# Substitutions in a nanobody against a nitrite reductase small subunit

Target, the small subunit of a bacterial NAD(P)H nitrite reductase: MSALPVSPASTGWRAVCTRADLVAGSGVVALVDGQQIALFYLPDSPGQAVYALANKDPQSGANVIGRGIVGHLGGELVVASPMYKQHFRLRDGQCVEDATQVLRTWPARLQGDAVDILMD

Starting nanobody (VHH): QLQLVESGGGLVQPGGSLRLSCEASGFISSIHRTYWYRQAPGKQRELVAFITRRGNTNYADSVKGRFTISRDNAKNTVYLQMNSLRPEDTAIYYCVTDVPIGQGLRRYWGKGTPVTVSS

The two are predicted to dock like this:
């Protein structure tokens, strides 16, 4: 038995904005299927230029991660949450201060002018 | 509480293969994703692969085509098949599981299983 086909965009890579929407060195927030996703654009970073993390701070419940300051801690790119100043790794969402806390992440990429995330 | 037990690590020659297992036990209500992370001495911990609840997989570029993540739901076990192993794959490999709690996630870490690739 097969269910109705799910759109490739809803089960795979989905364009959520364009390069022009991004701000170098900073986060912007996209609303995707009712979820706020913070997109960080670091074009000068070795390796990955775009990171996608949940905008909701897991401690406070406030949608503020995209307004956090990006920096380095222990050789890793991190964002500092404005509310509690916890640091989350951009690469994997791991809270530096509390191993049990994590921000949801999505794989993110630049495809031409599109900014894509891989939806679960 | 969720408990994660890794197994299958060891010493292997370059070009060899290993299969890691991560068995989940304890209170298991739902799982968002299960990951394999690795950490070499003096290096940052890095994501290797993950599998979602629906079975979608993702791989770090460094392991694509060589490693395969899979799941056996009957055994509550996630596997990492590692082929064509290289000295650069030497690390402690951790099983990691994110579990929904309220509107967020809680991350559980296994204790790790060491893998050494050398001649």
């Amino acid at each position: 038995m097969s269910a109705l086909p799910v759109s490739p965009a809803s089960t795979g890579w989905r364009a959520v904005c364009t390069r022009a929407d991004l701000v170098a060195g900073s986060g912007v927030v996209a609303l995707v299927d009712g979820q706020q996703i913070a997109l960080f654009y670091l074009p000068d970073s070795p390796g990955q230029a775009v990171y996608a993390l949940a905008n909701k701070d897991p401690q406070s419940g406030a949608n503020v991660i995209g307004r956090g300051i990006v920096g380095h801690l222990g050789g890793e790119l991190v964002v500092a949450s404005p509310m509690y100043k916890q640091h989350f790794r951009l690469r994997d969402g791991q809270c530096v201060e509390d191993a049990t806390q994590v921000l949801r992440t999505w794989p993110a990429r630049l495809q031409g002018d599109a900014v894509d995330i891989l939806m679960d | 509480q969720l408990q994660l037990v890794e197994s299958g690590g060891g010493l292997v020659q370059p070009g060899g293969s290993l299969r890691l297992s991560c068995e989940a036990s304890g209170f298991i209500s739902s799982i968002h994703r299960t990951y394999w992370y690795r950490q070499a001495p003096g290096k940052q911990r890095e994501l290797v692969a993950f599998i979602t609840r629906r079975g979608n997989t993702n791989y770090a570029d460094s392991v694509k085509g060589r490693f395969t993540i899979s799941r056996d739901n009957a055994k509550n076990t996630v596997y990492l098949q590692m082929n064509s192993l290289r000295p650069e794959d030497t690390a402690i490999y951790y099983c990691v599981t994110d579990v929904p709690i309220g509107q967020g996630l809680r991350r559980y870490w296994g204790k790790g299983t060491p893998v050494t690739v050398s001649s």

Numbering is sequential along each chain and follows no antibody scheme. All structures and binding outcomes here were computational predictions, and none was measured.

In the starting model, the binder's CDR3 lay along target Thr100, Val102 and Arg104 and reached Lys56 and Gln94. CDR1 and CDR2 met target Arg104, Thr105, Pro107 and Asp120, with a salt bridge joining binder Arg33 to Asp120. The framework added contacts at target Gly74, Asp92 and Ala99.

Each mutant was built on and compared with the working design, meaning the best sequence up to that point.

## p.Arg106Met/p.Arg107Trp

Both CDR3 arginines rested against target Thr100. Arg107 also touched target Val102 and hydrogen-bonded to Gln94 and, through its backbone, to Thr100. The mutant's predicted engagement with the target faded. No reliable pose emerged. Losing polar, charged side chains may have hurt, but neither substitution could be blamed alone.

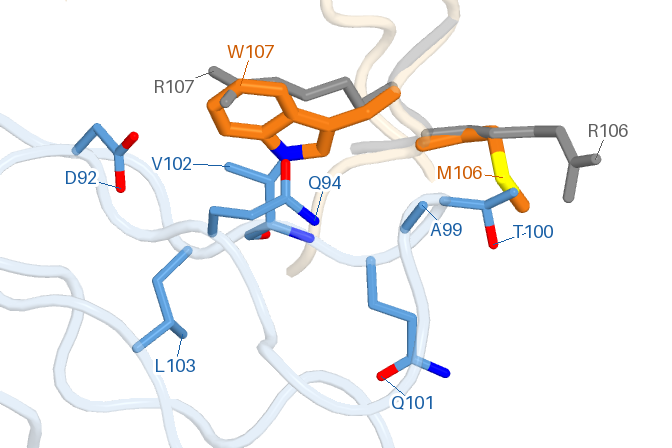
Binder p.Arg106Met/p.Arg107Trp overlaid on the earlier pose near target Gln94, Thr100 and Val102, with old side chains gray, new ones orange and target residues blue. Each close-up shows one of several predicted models, with close polar atoms joined by dashes; the text goes by what most predictions agree on, which may be fewer bonds.

## p.Phe50Val/p.Gln103Tyr

Binder Phe50 in CDR2 lay against target Pro107, and Gln103 in CDR3 hydrogen-bonded to target Lys56. Predicted affinity stood below that of the working design, and the complex could not be modelled with confidence. Aromatic rings stack well on proline, so valine may have given up useful surface, although the tyrosine could also have been responsible.

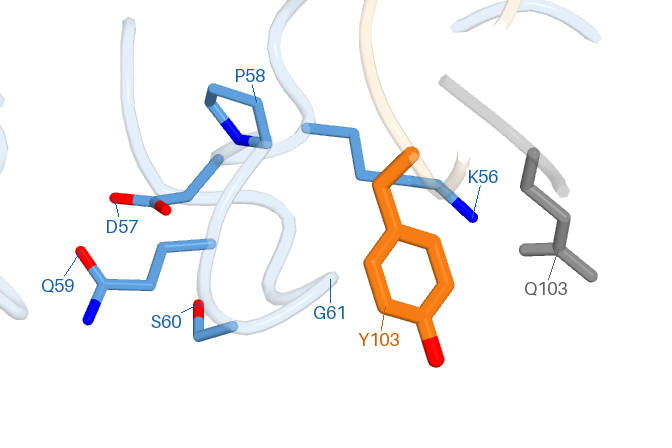
Binder p.Gln103Tyr beside the target loop from Lys56 to Gly61.

## p.His32Glu/p.Arg107Trp

Binder His32 in CDR1 leaned on target Arg104, while Arg107 held target Gln94, Thr100 and Val102. Carrying this pair, the binder was impaired in modelled binding, and its placement was uncertain. Glutamate might have paired with Arg104, but any such benefit was not apparent alongside the bulky tryptophan.

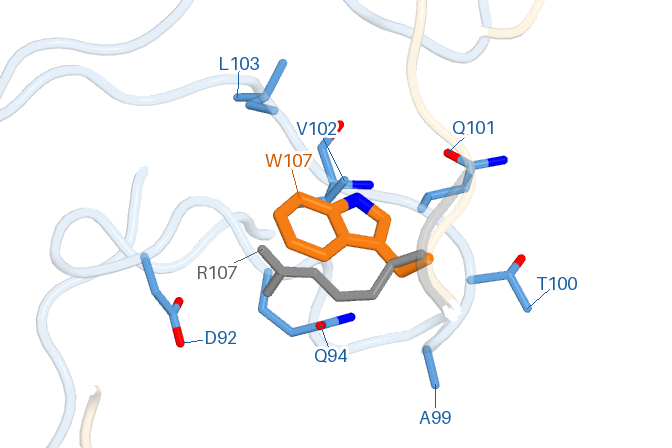
Binder p.Arg107Trp overlaid on the earlier pose near target Asp92, Gln94, Thr100 and Val102.

## p.Leu105Trp

Binder Leu105 in CDR3 sat against target Val102 and Arg104. With tryptophan there, engagement was expected to weaken. The model gave no dependable contacts, but an indole was plausibly too large for a spot that accommodated leucine.

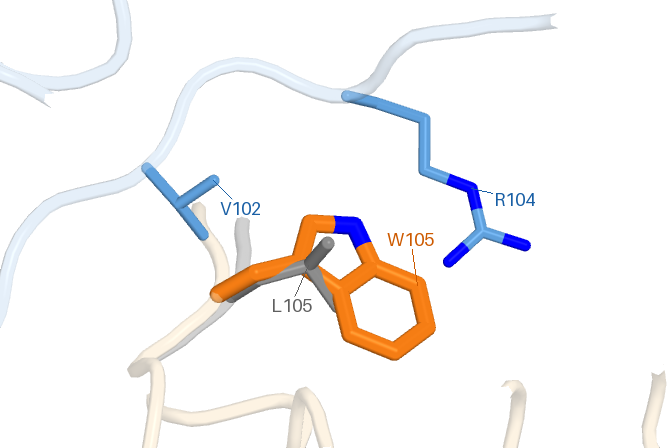
Binder p.Leu105Trp with target Val102 and Arg104.

## p.Arg106Glu

This substitution reversed the charge of binder Arg106, which touched target Thr100. Computed affinity fell below that of the working design, with no well-defined pose. Arg106 had no salt bridge to lose, so its contacts did not explain the drop.

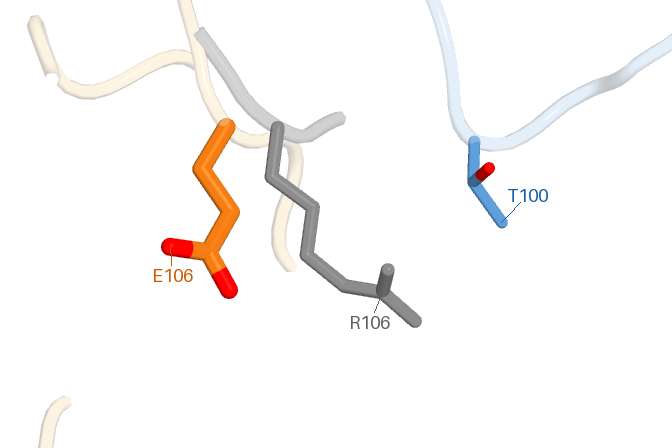
Binder p.Arg106Glu next to target Thr100.

## p.Arg107Thr

Here binder Arg107, the partner of target Gln94, Thr100 and Val102, was changed alone. Carrying threonine, the binder was predicted to bind less well and could not be placed reliably. A short, branched side chain probably lacked arginine's reach to polar partners. The starting sequence remained the working design.

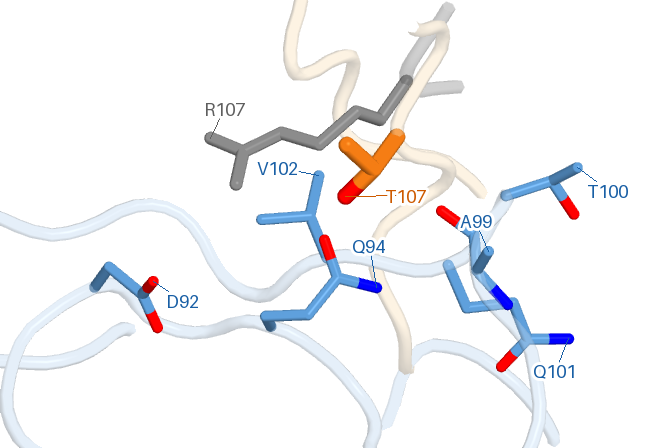
Binder p.Arg107Thr overlaid on the earlier pose near target Gln94, Thr100 and Val102.

## p.Asn56Val/p.Gln103Phe

Binder Asn56 in CDR2 had no consistent target contact, and Gln103 had its hydrogen bond to target Lys56. Predicted engagement intensified greatly, and this mutant became the working design.

Val56 settled against target Thr11, Leu118 and Asp120, while Phe103 covered target Lys56, Pro58, Ser60 and Gly61. Binder Asn58 reached target Leu118, and Leu105 gained a backbone hydrogen bond with target Val102. Binder Tyr37 and Gln44 lost their contacts, and Arg107 its bond to target Gln94. Added nonpolar packing likely outweighed those losses, though the gain could not be divided between the substitutions.

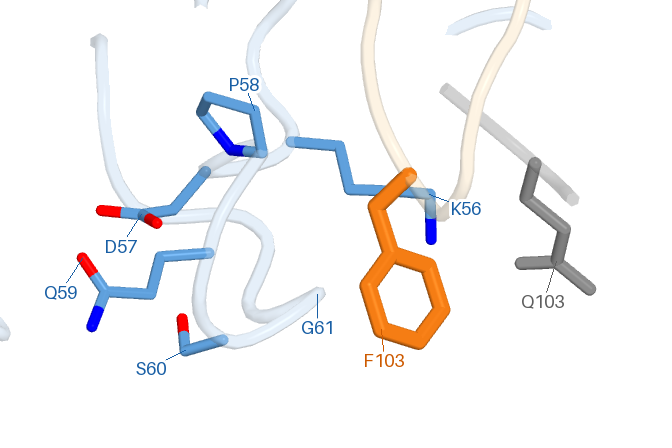
Binder p.Gln103Phe beside the target loop from Lys56 to Gly61.

## p.Thr52His

Binder Thr52 in CDR2 sat against target Asp120. Modelled affinity after the substitution stood far below that of the working design. No trustworthy pose remained, suggesting that the space beside Asp120 was too tight for an imidazole ring.

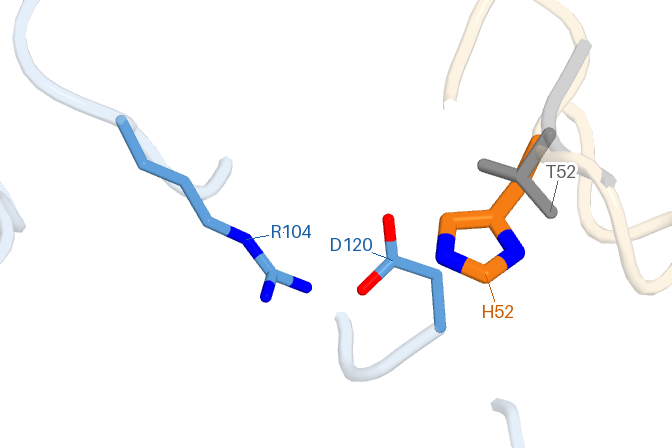
Binder p.Thr52His overlaid on the earlier pose near target Arg104 and Asp120.

## p.Phe103Leu

Binder Phe103 spread across target Lys56, Pro58, Ser60 and Gly61. Carrying leucine instead, the binder was severely impaired in predicted binding.

Leu103 only grazed the same residues. Binder Val56 lost target Thr11 and Leu105 lost its backbone bond to Val102, although Trp109 bonded to the backbone of target Ala99. Hydrophobicity alone seemed insufficient, and this loop probably needed the broad, flat face of a phenyl ring.

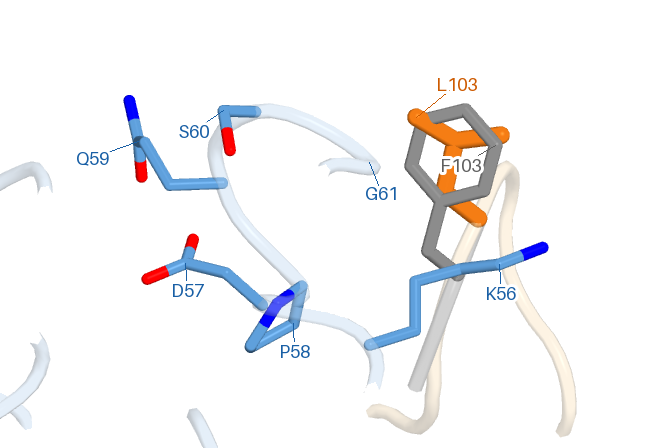
Binder p.Phe103Leu with target Lys56, Pro58, Ser60 and Gly61.

## p.Val56Ile

Binder Val56, in contact with target Thr11, Leu118 and Asp120, was enlarged by one carbon. The mutant's computed engagement faded. Ile56 kept Leu118 and Asp120 but lost Thr11, so valine's compact shape apparently fitted this patch better.

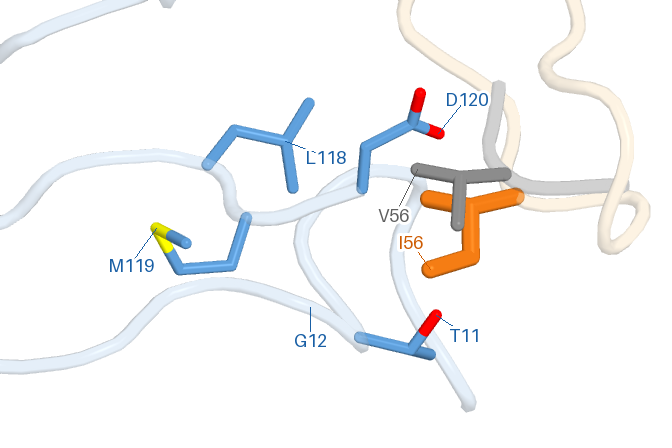
Binder p.Val56Ile among target Thr11, Leu118 and Asp120.

## p.Thr57Ile

Binder Thr57 in CDR2 only brushed target Leu118. Predicted affinity rose above that of the working design, and the substitution was kept. Ile57 made the same marginal contact, so the interface offered no explanation. An effect on the binder's own conformation was one possibility.

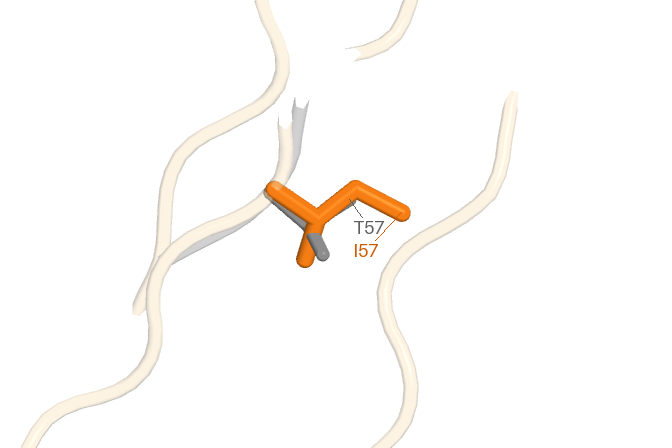
Binder p.Thr57Ile, with no target residue near enough to be drawn.

## p.Arg54Lys/p.Asn58Tyr

In CDR2, Arg54 hydrogen-bonded to the backbone of target Asp120, and Asn58 touched target Pro107 and Leu118. With both substitutions, the binder improved in modelled binding, and the pair was carried forward.

Lys54 made only faint contact with Asp120. Tyr58 kept the asparagine's partners and added target Trp13, while binder Arg106 regained target Thr100. Wider aromatic coverage of a nonpolar patch was a plausible cause, but the tyrosine was not tested alone.

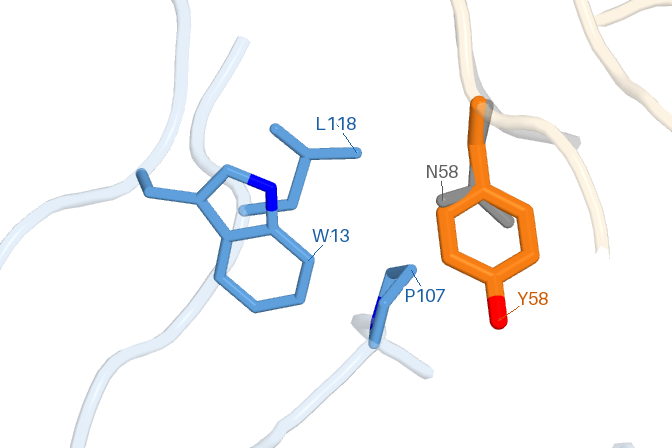
Binder p.Asn58Tyr with target Trp13, Pro107 and Leu118.

## p.Gly102Arg

Binder Gly102 in CDR3 made no lasting contact with the target. The arginine mutant's engagement was predicted to weaken. Arg102 found no partner either, and binder Arg106 came off target Thr100. Glycine may have allowed a loop shape that positioned nearby residues.

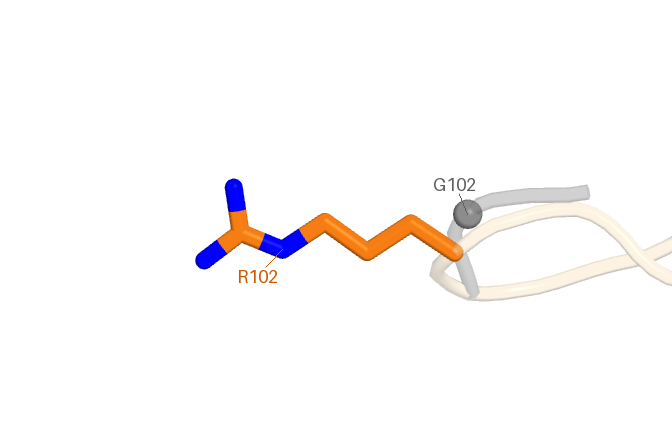
Binder p.Gly102Arg, with no target residue close enough to be shown.

## p.Thr52Ser

This substitution removed a methyl group from binder Thr52, which still lay against target Asp120. Computed affinity stood above that of the working design, so serine was adopted. Ser52 kept the Asp120 contact, and binder Lys54 now rested on target Thr11. Together with the histidine result, this suggested that a smaller residue let CDR2 seat more comfortably.

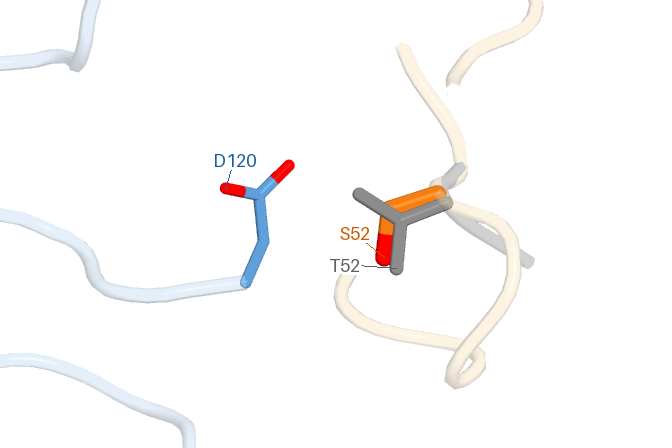
Binder p.Thr52Ser next to target Asp120.

## p.His32Phe/p.Gly104Tyr

Binder His32 now both touched and hydrogen-bonded to target Arg104, while Gly104 in CDR3 skimmed target Pro58 and Val102. Carrying these substitutions, the binder was greatly impaired in predicted binding.

Phe32 had no stable contact. Tyr104 met target Pro58 and Gln101, but binder Arg106 lost Thr100 and Arg107 lost a hydrogen bond to the backbone of target Asp92. The missing histidine bond, a displaced CDR3 or both could have accounted for the drop.

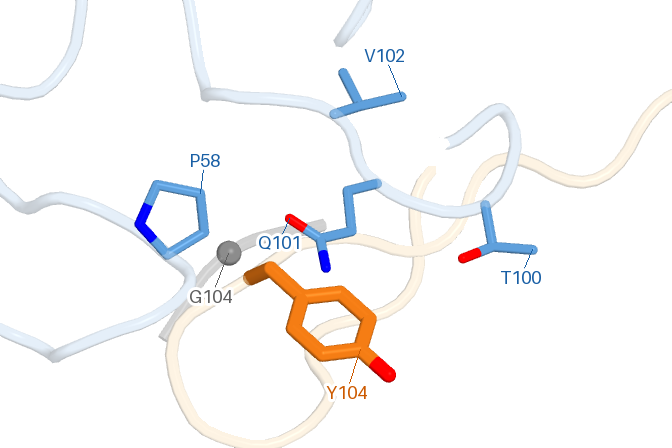
Binder p.Gly104Tyr among target Pro58, Thr100, Gln101 and Val102.

## p.Leu105Val/p.Arg107Ile

Binder Leu105 lay against target Val102 and Arg104, and Arg107 touched Val102 while bonding to the backbone of target Asp92. The mutant's modelled engagement faded sharply.

Val105 kept its backbone bond to Val102 but packed only against Arg104. Ile107 touched Asp92 and Val102 without the hydrogen bond. Binder His32 and Arg45 lost their bonds to target Arg104 and Arg91, respectively, though Phe50 gained target Leu118. The shorter side chains probably loosened the fit beyond their own positions.

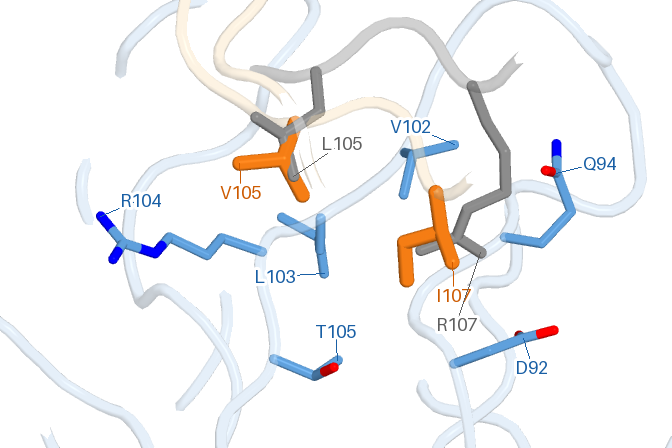
Binder p.Leu105Val/p.Arg107Ile near target Asp92, Val102 and Arg104.

## p.Arg33Tyr/p.Ser52Tyr

Binder Arg33 formed the salt bridge with target Asp120 and bonded to the backbone of Thr105, but sat near the like charge of target Arg104. Binder Ser52 also touched Asp120. Predicted affinity stood far below that of the working design, with no convincing pose. Any relief from repulsion was likely outweighed by losing the salt bridge, crowding position 52, or both.

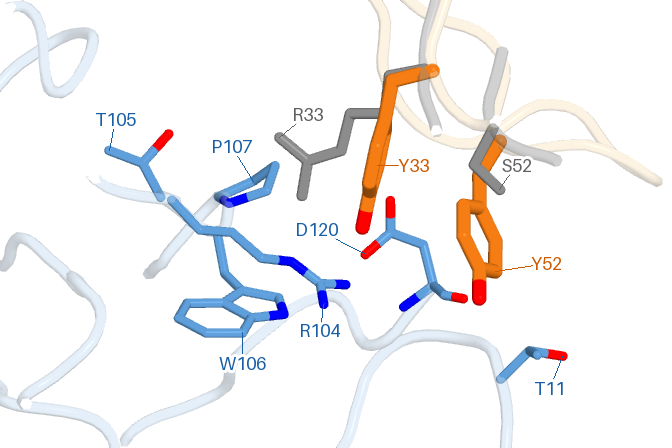
Binder p.Arg33Tyr/p.Ser52Tyr overlaid on the earlier pose near target Arg104, Thr105 and Asp120.

## The resulting design and what the target favored

The best design carried p.Thr52Ser/p.Arg54Lys/p.Asn56Val/p.Thr57Ile/p.Asn58Tyr/p.Gln103Phe. It had a confidently modelled interface and was predicted to bind far better than the starting nanobody.

Final sequence: QLQLVESGGGLVQPGGSLRLSCEASGFISSIHRTYWYRQAPGKQRELVAFISRKGVIYYADSVKGRFTISRDNAKNTVYLQMNSLRPEDTAIYYCVTDVPIGFGLRRYWGKGTPVTVSS

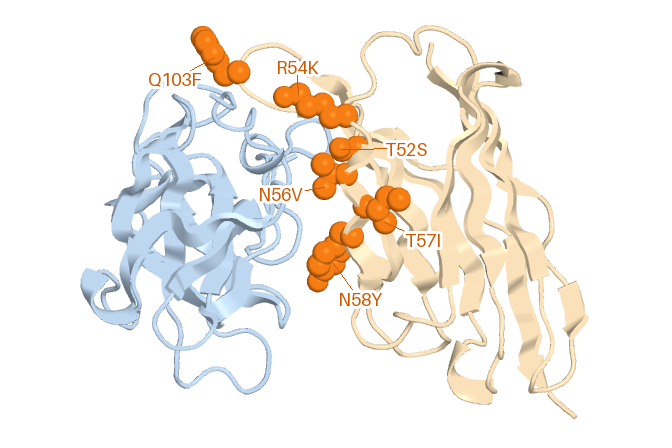
The whole final complex, with the target pale blue, the binder pale orange and side chains that differ from the start as orange spheres.

In CDR3, the predictions favored phenylalanine at binder position 103, over the target loop from Lys56 to Gly61, and leucine at 105, against target Val102 and Arg104. They also favored keeping the arginines at 106 and 107, beside target Thr100 and Asp92, respectively.

In CDR2, they favored a small serine at 52 next to target Asp120 and a compact valine at 56 against target Thr11 and Leu118. Binder Phe50 and Tyr58 provided aromatic cover around target Pro107, although neither was tested alone. Lys54 arrived together with Tyr58, and Ile57 helped without a clear structural reason. In CDR1, His32 and Arg33 supplied polar bonds to target Arg104, Thr105 and Asp120, and every paired mutant that replaced either was predicted to bind worse.

The predictions argued against added bulk at binder positions 52, 56 and 105, leucine at 103, an acid at 106 and a short side chain at 107. Large replacements for the CDR3 glycines also looked risky, as shown directly at 102 and suggested by a paired substitution at 104.